Minibinder mutants against a TfoX N-terminal domain-containing protein

The binder covered a surface of strands and loops, rich in methionine, aromatic and arginine side chains, on a TfoX N-terminal domain-containing protein from Actinomycetes. The starting design, a 72-residue minibinder, met this surface mainly through its first helix, with help from its strands and second helix.

Target sequence, possibly a single domain of the protein: MVFDDQLAARVREALADQSGVTEKRMFGGLAWLVHGHMAVVALNGGGLMVRVARADHEMMLAEPGTATMVMRSRPLRGWITVAEQACATRSDLVTWVRRGLTYALTLPGR

Starting binder sequence: GIFRQIFRITDKDGTEYEVDIEAEIDDETKVATLQRVIVRGLAPARERNRVALYIAAAIDSGMLEEVLEDLN

All structures and outcomes here were predicted by computer, and none was tested experimentally. Each mutant was made from the running best, initially the starting design. Target residues are labelled as such, and all others belong to the binder.

Mutant 1 combined Y54F, A57F and D60F in the first helix with L71V in the second. Y54 and L71 had hydrogen-bonded to the target's M69–L76 loop, A57 had rested on target W79, and D60 had formed salt bridges with target R51 and R110. Note on this set: predicted binding fell sharply. No reliable complex emerged, perhaps because polar bonds were removed while bulk was added, though no single mutation could be blamed.

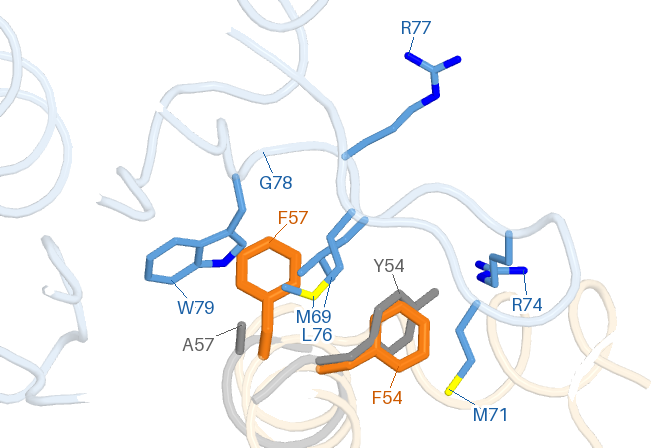
Y54F and A57F overlaid on the earlier pose near target M71, L76 and W79, with old side chains gray, new ones orange and target residues blue. Only one of the repeated predictions is pictured each time, with dashes for its possible hydrogen bonds; the text counts only contacts that most of the models share.

Mutant 2 carried Q35W in the third strand and R50M, A52L and A57D in the first helix. Q35 had grazed target K24, R50 had touched target M69 and V70, and the alanines had met target F27 and W79, respectively. With these in place, the binder was predicted to underperform the running best by far. It could not be placed with confidence, possibly because larger side chains crowded the alanine sites.

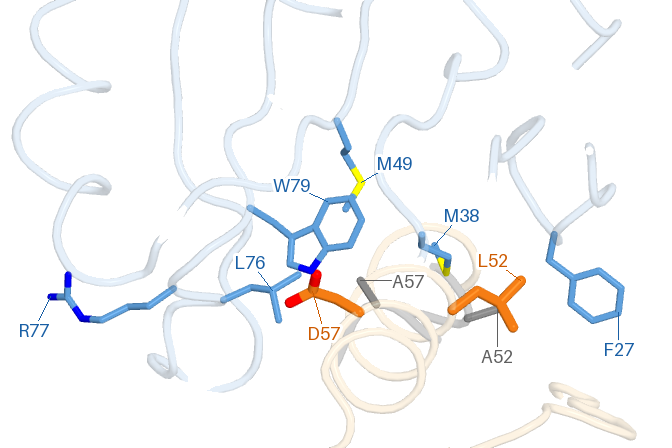
A57D and A52L overlaid on the earlier pose near target F27, M38 and W79.

Mutant 3, M63Q, changed a loop methionine that lay against target R54 and L76. Relative to the running best, it made an equivalent binder in the prediction. The glutamine hydrogen-bonded to the backbone of target R77, which may have offset the lost packing.

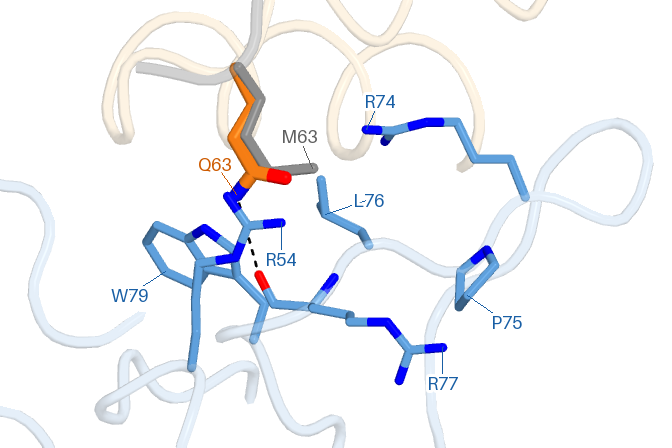
M63Q beside target R54, L76 and R77.

Mutant 4 joined N49E, R50F and Y54L in the first helix to M63D. N49 had touched target F27 and G28, R50 and Y54 the target's M69–L76 loop, and M63 target R54 and L76. The variant was expected to bind about equally well. Much of the helix packing survived without the hydrogen bonds of R50 and Y54, and a salt bridge from D63 to target R54 perhaps compensated.

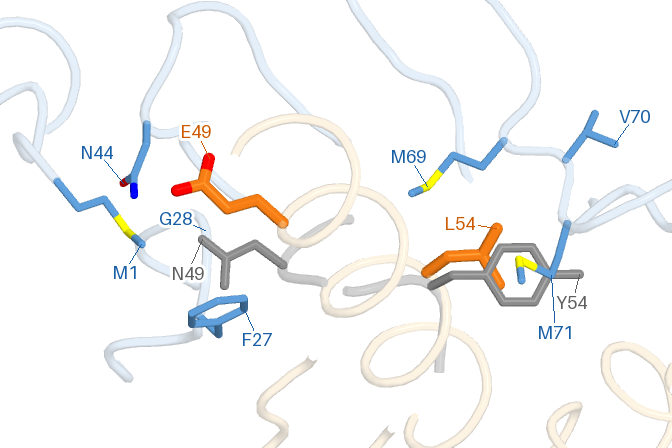
Y54L and N49E with target F27, G28, M69 and M71.

Mutant 5 combined the strand mutations D11L and A32D with N49I and R50I. D11 and R50 had bonded to the backbone of target R72 and V70, respectively, A32 had brushed target R110, and N49 had met target F27 and G28. Relative to the running best, the set seemed to leave modelled complex formation unaffected. D13 and E47 gained salt bridges to target R72, possibly balancing the lost hydrogen bonds and D70's release of target R74.

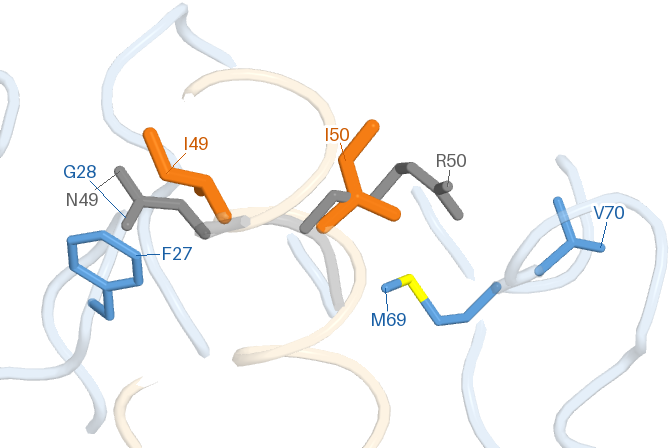
N49I and R50I with target F27, G28, M69 and V70.

Mutant 6, D60M, replaced the first-helix aspartate that bonded to the backbone of target M38 and paired with target R51 and R110. Note on D60M: computed binding dropped steeply. No dependable binding position remained. Methionine has no charge and accepts hydrogen bonds poorly, so the loss suggested that the carboxylate anchored this end of the helix.

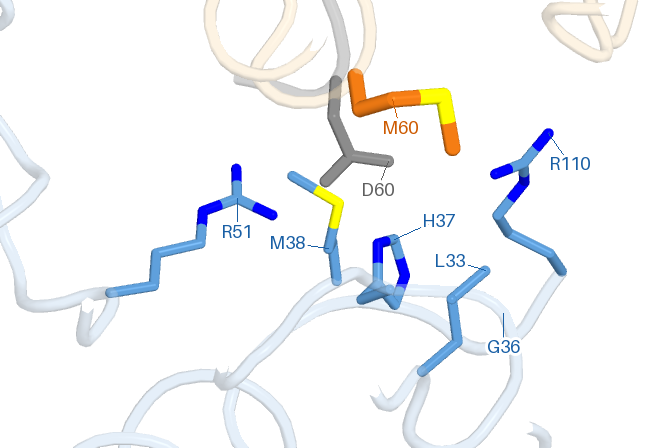
D60M near target M38, R51 and R110.

Mutant 7, L53W, enlarged a first-helix leucine that had touched target F27 and G28. With L53W in place, the binder was predicted to outbind the running best by a wide margin, and it became the new running best. The tryptophan contacted target M26, F27, G29, A31, M38, V41, L43 and M49. Its broad indole ring probably filled a hydrophobic pocket over the target's strands that leucine had left largely empty.

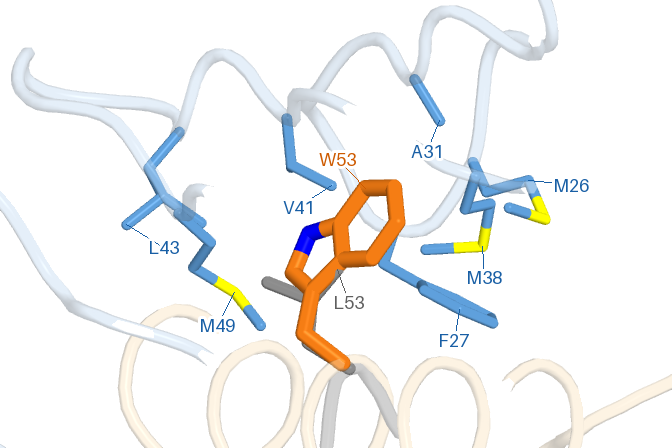
L53W among target M26, F27, A31, M38, V41, L43 and M49.

Mutant 8, A56I, altered an alanine one helical turn from W53 that now rested on target F27. Relative to the running best, it made a much poorer predicted binder. Isoleucine kept that contact and added target M26 and M38, so the contacts did not explain the drop. A bulky, β-branched side chain may have strained a close fit.

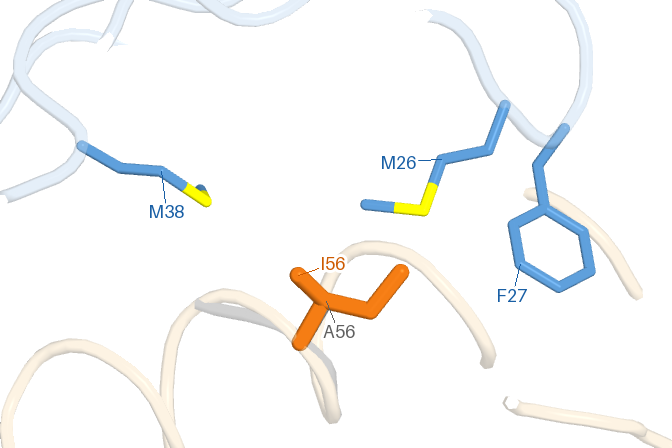
A56I with target M26, F27 and M38.

Mutant 9, R50Q, removed the charge from a first-helix residue lying against target M69. The variant bound about equally well, according to the prediction. Glutamine only skimmed that methionine while M63 regained target L76, suggesting that the arginine's packing contributed little.

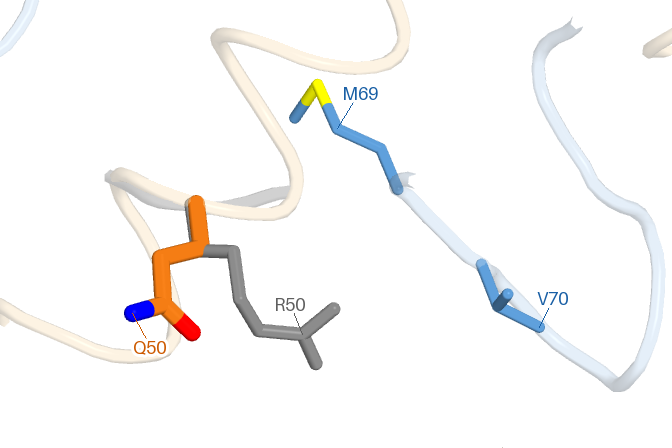
R50Q beside target M69 and V70.

Mutant 10, D70A, trimmed a second-helix aspartate that formed a salt bridge with target R74. Relative to the running best, it seemed to favor modelled complex formation, and it was carried forward with L53W. Alanine still touched target R74, and its backbone bonded to target R72. Nearby, Y54 gained packing against target R74, I55 against target M71, and I9 against target R72. The smaller residue may have let this target loop settle more favorably.

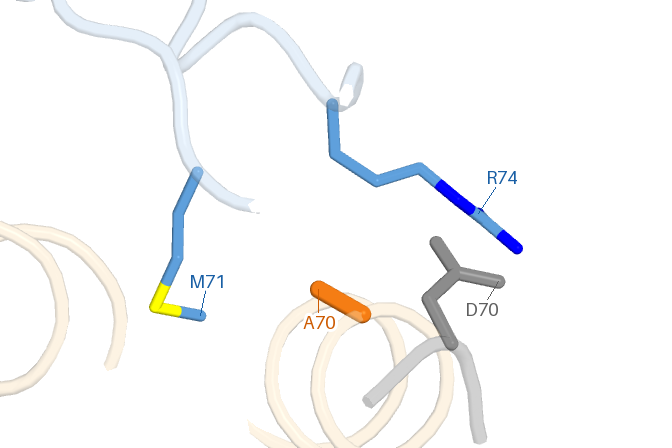
D70A beside target M71 and R74.

Mutant 11, I9E, put an acid in the first strand, where isoleucine had leaned on target R72. Note on I9E: predicted binding went down. Glutamate formed a salt bridge with that arginine, but T10 and D11 lost their hydrogen bonds to it. The charge pair was apparently worth less than the arrangement it displaced.

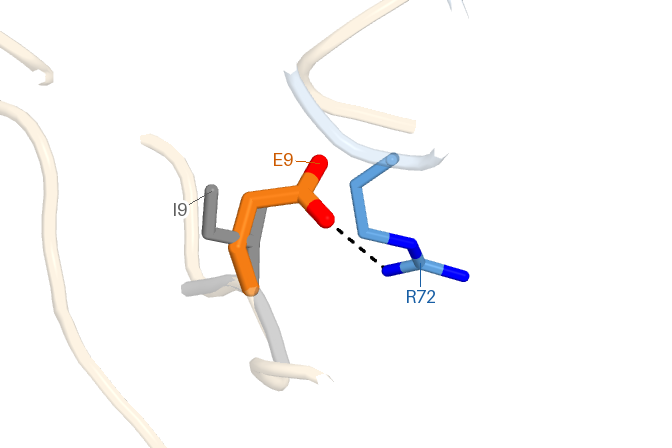
I9E beside target R72.

Mutant 12, E69T, replaced a second-helix glutamate paired with target R74. With E69T in place, the binder appeared to match the running best in computed binding. Threonine scarcely reached the arginine, and D11 lost its hydrogen bond to target R72. The salt bridge probably added little, as is common where water competes for the charges.

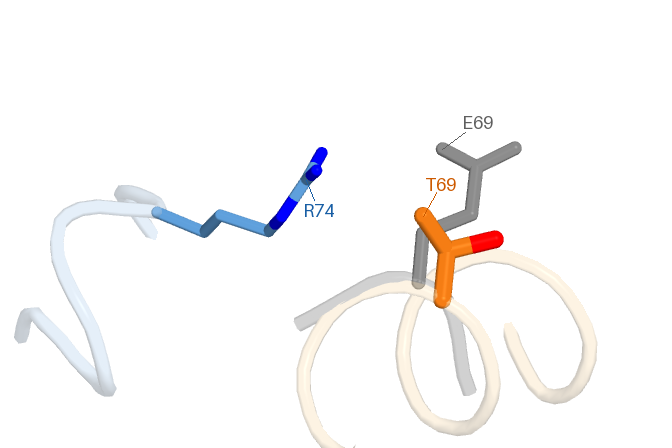
E69T beside target R74.

Mutant 13 combined D11N in the first strand, A52G and A58P in the first helix, and A70R in the second. D11 and A70 had bonded to target R72, A70 had also touched target R74, A52 had met target F27, and A58 had grazed target L76. Relative to the running best, these made a far poorer predicted binder, with no well-defined complex. Glycine and proline could have destabilized the helix, and R70 could have repelled the target's arginines, but these effects were not separated.

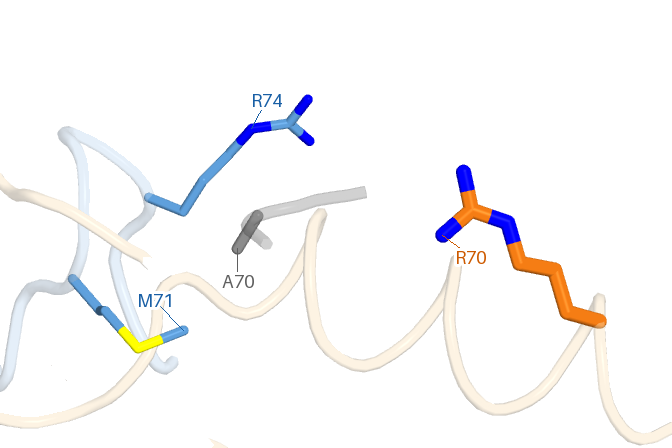
A70R overlaid on the earlier pose near target M71 and R74.

Mutant 14, D60L, again replaced the aspartate that held target M38, R51 and R110. The variant was expected to bind the target worse. Leucine lay against target M38 and W79, and its backbone bonded to target R51, but the salt bridges were gone. As with methionine, a nonpolar side chain seemed a poor substitute for the carboxylate.

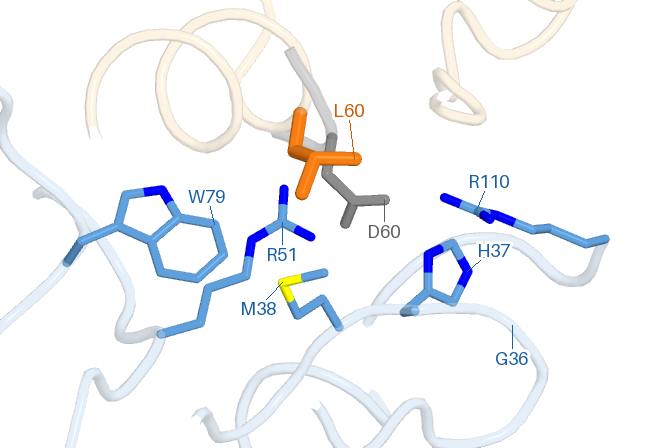
D60L with target M38, R51, W79 and R110.

Mutant 15, A57F, enlarged the first-helix alanine that touched target W79 and bonded to it through the backbone. Relative to the running best, it seemed to strongly disfavor modelled complex formation. The binder found no reliable placement. There was probably too little room for a ring, which fitted the losses in the earlier combinations containing A57F or A57D.

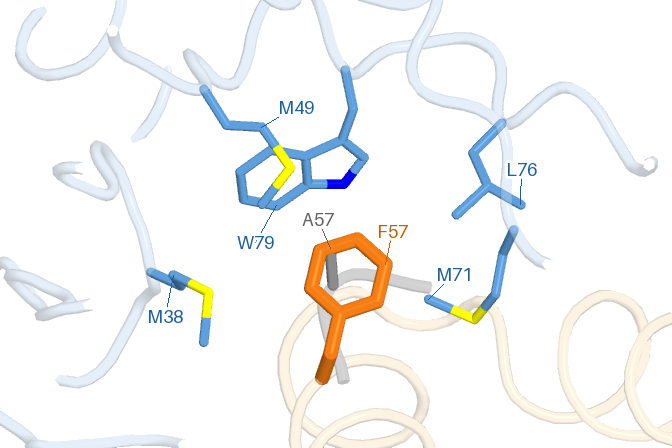
A57F near target M38, M49, L76 and W79.

Mutant 16 carried T10D in the first strand and N49Q, A52M and A56L in the first helix. The backbone of T10 had bonded to target R72, and the others had touched target F27. Note on this set: predicted binding declined. M52 stayed on target F27, but D10 made no lasting contact, Q49 only brushed target N44, and L56 shifted to target M26. The added bulk may have disturbed the fit around the target's phenylalanine.

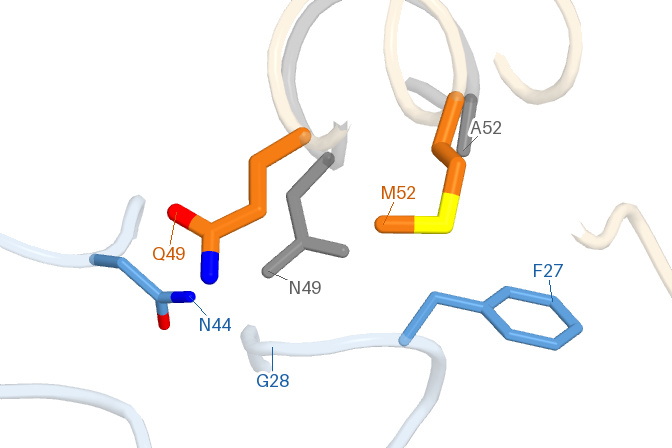
N49Q and A52M with target F27, G28 and N44.

Mutant 17 combined V37L in the third strand, M63W in the loop, L64F in the second helix and N72Q at the C-terminus. V37 had touched target F27 and M63 target R54, while N72 had grazed target R72 and L64 had made no persistent contact. With these in place, the binder was predicted to outbind the running best, and all were kept. W63 spread across target R54, L76, R77, G78 and W79, the backbone of Q72 bonded to target R72, and E66 paired with target R54. L37 stayed on target F27, and F64 still lacked a steady target partner. The tryptophan's wider coverage was a plausible cause, but no mutant isolated it.

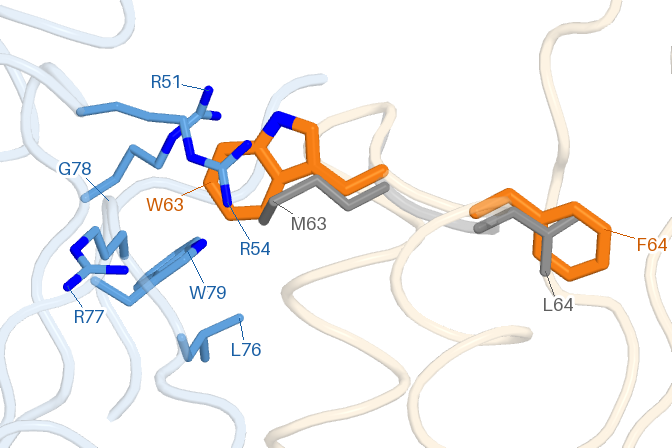
M63W and L64F with target R54, L76, R77, G78 and W79.

Mutant 18 carried W53L, Y54V and S61V in the first helix and E66Y in the second. W53 had occupied the hydrophobic pocket, Y54 had lined the target's M69–L76 loop, S61 had hydrogen-bonded to target R51 and W79, and E66 had paired with target R54. Relative to the running best, the set made a much poorer binder in the prediction. L53 retained only target M49, and neither valine kept its predecessor's hydrogen bonding, although Y66 gained contacts along the target loop. Emptying the pocket probably contributed, given the effect of L53W alone.

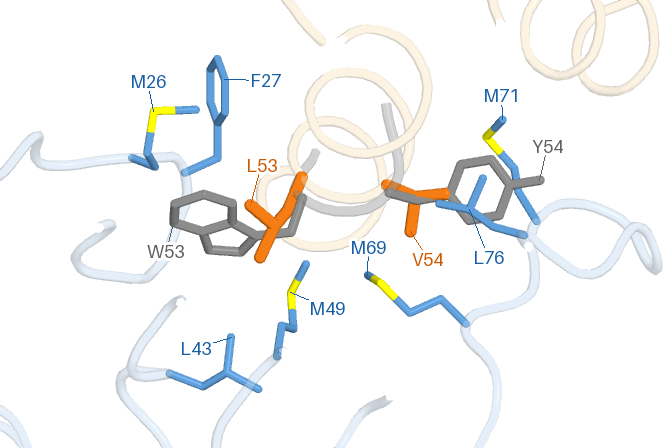
W53L and Y54V with target F27, M49, M69 and M71.

Mutant 19 placed A52F, W53V, D60T and S61V along the first helix. A52 had touched target F27, W53 the pocket, D60 target M38 and R110, and S61 target R51 and W79. The variant was computed to bind far worse. No trustworthy complex formed, probably reflecting the joint removal of the pocket-filling ring and the acidic anchor, though individual shares were unknown.

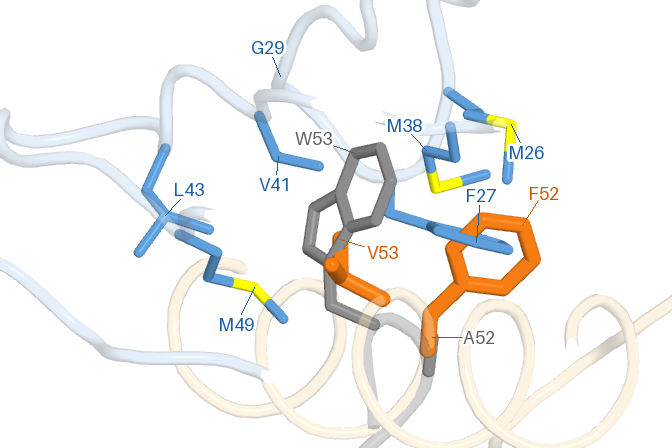
W53V and A52F overlaid on the earlier pose near target F27, M38, V41 and M49.

The overall best was mutant 17, which carried V37L, L53W, M63W, L64F, D70A and N72Q. It was predicted to bind far better than the starting design, with a confidently modelled interface.

Final binder sequence: GIFRQIFRITDKDGTEYEVDIEAEIDDETKVATLQRLIVRGLAPARERNRVAWYIAAAIDSGWFEEVLEALQ

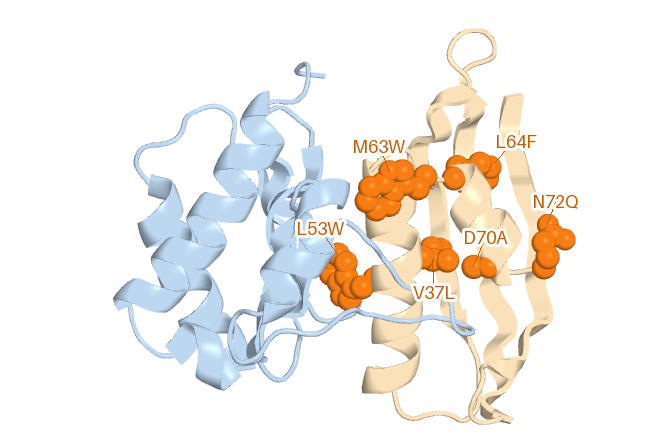
The whole final complex, with the target pale blue, the binder pale orange and side chains that differ from the start as orange spheres.

The predictions favored an interface carried by the first helix, with tryptophan at 53 in the target's hydrophobic pocket, aspartate at 60 near target M38, R51 and R110, and small alanines at 56 and 57 against target F27 and W79. Around that core, they favored alanine over aspartate at 70 and isoleucine over glutamate at 9. Tryptophan at 63 was supported only as part of a group. Positions 50 and 69 tolerated single substitutions, and 49 and 54 did so within some combinations.

The changes to avoid, on these predictions, were shrinking residue 53, making 60 nonpolar, adding bulk at 56 or 57 and, less certainly, putting glycine or proline in the first helix. Salt bridges to target R72 and R74 brought no evident predicted benefit, and that loop seemed better served by close packing and backbone hydrogen bonds.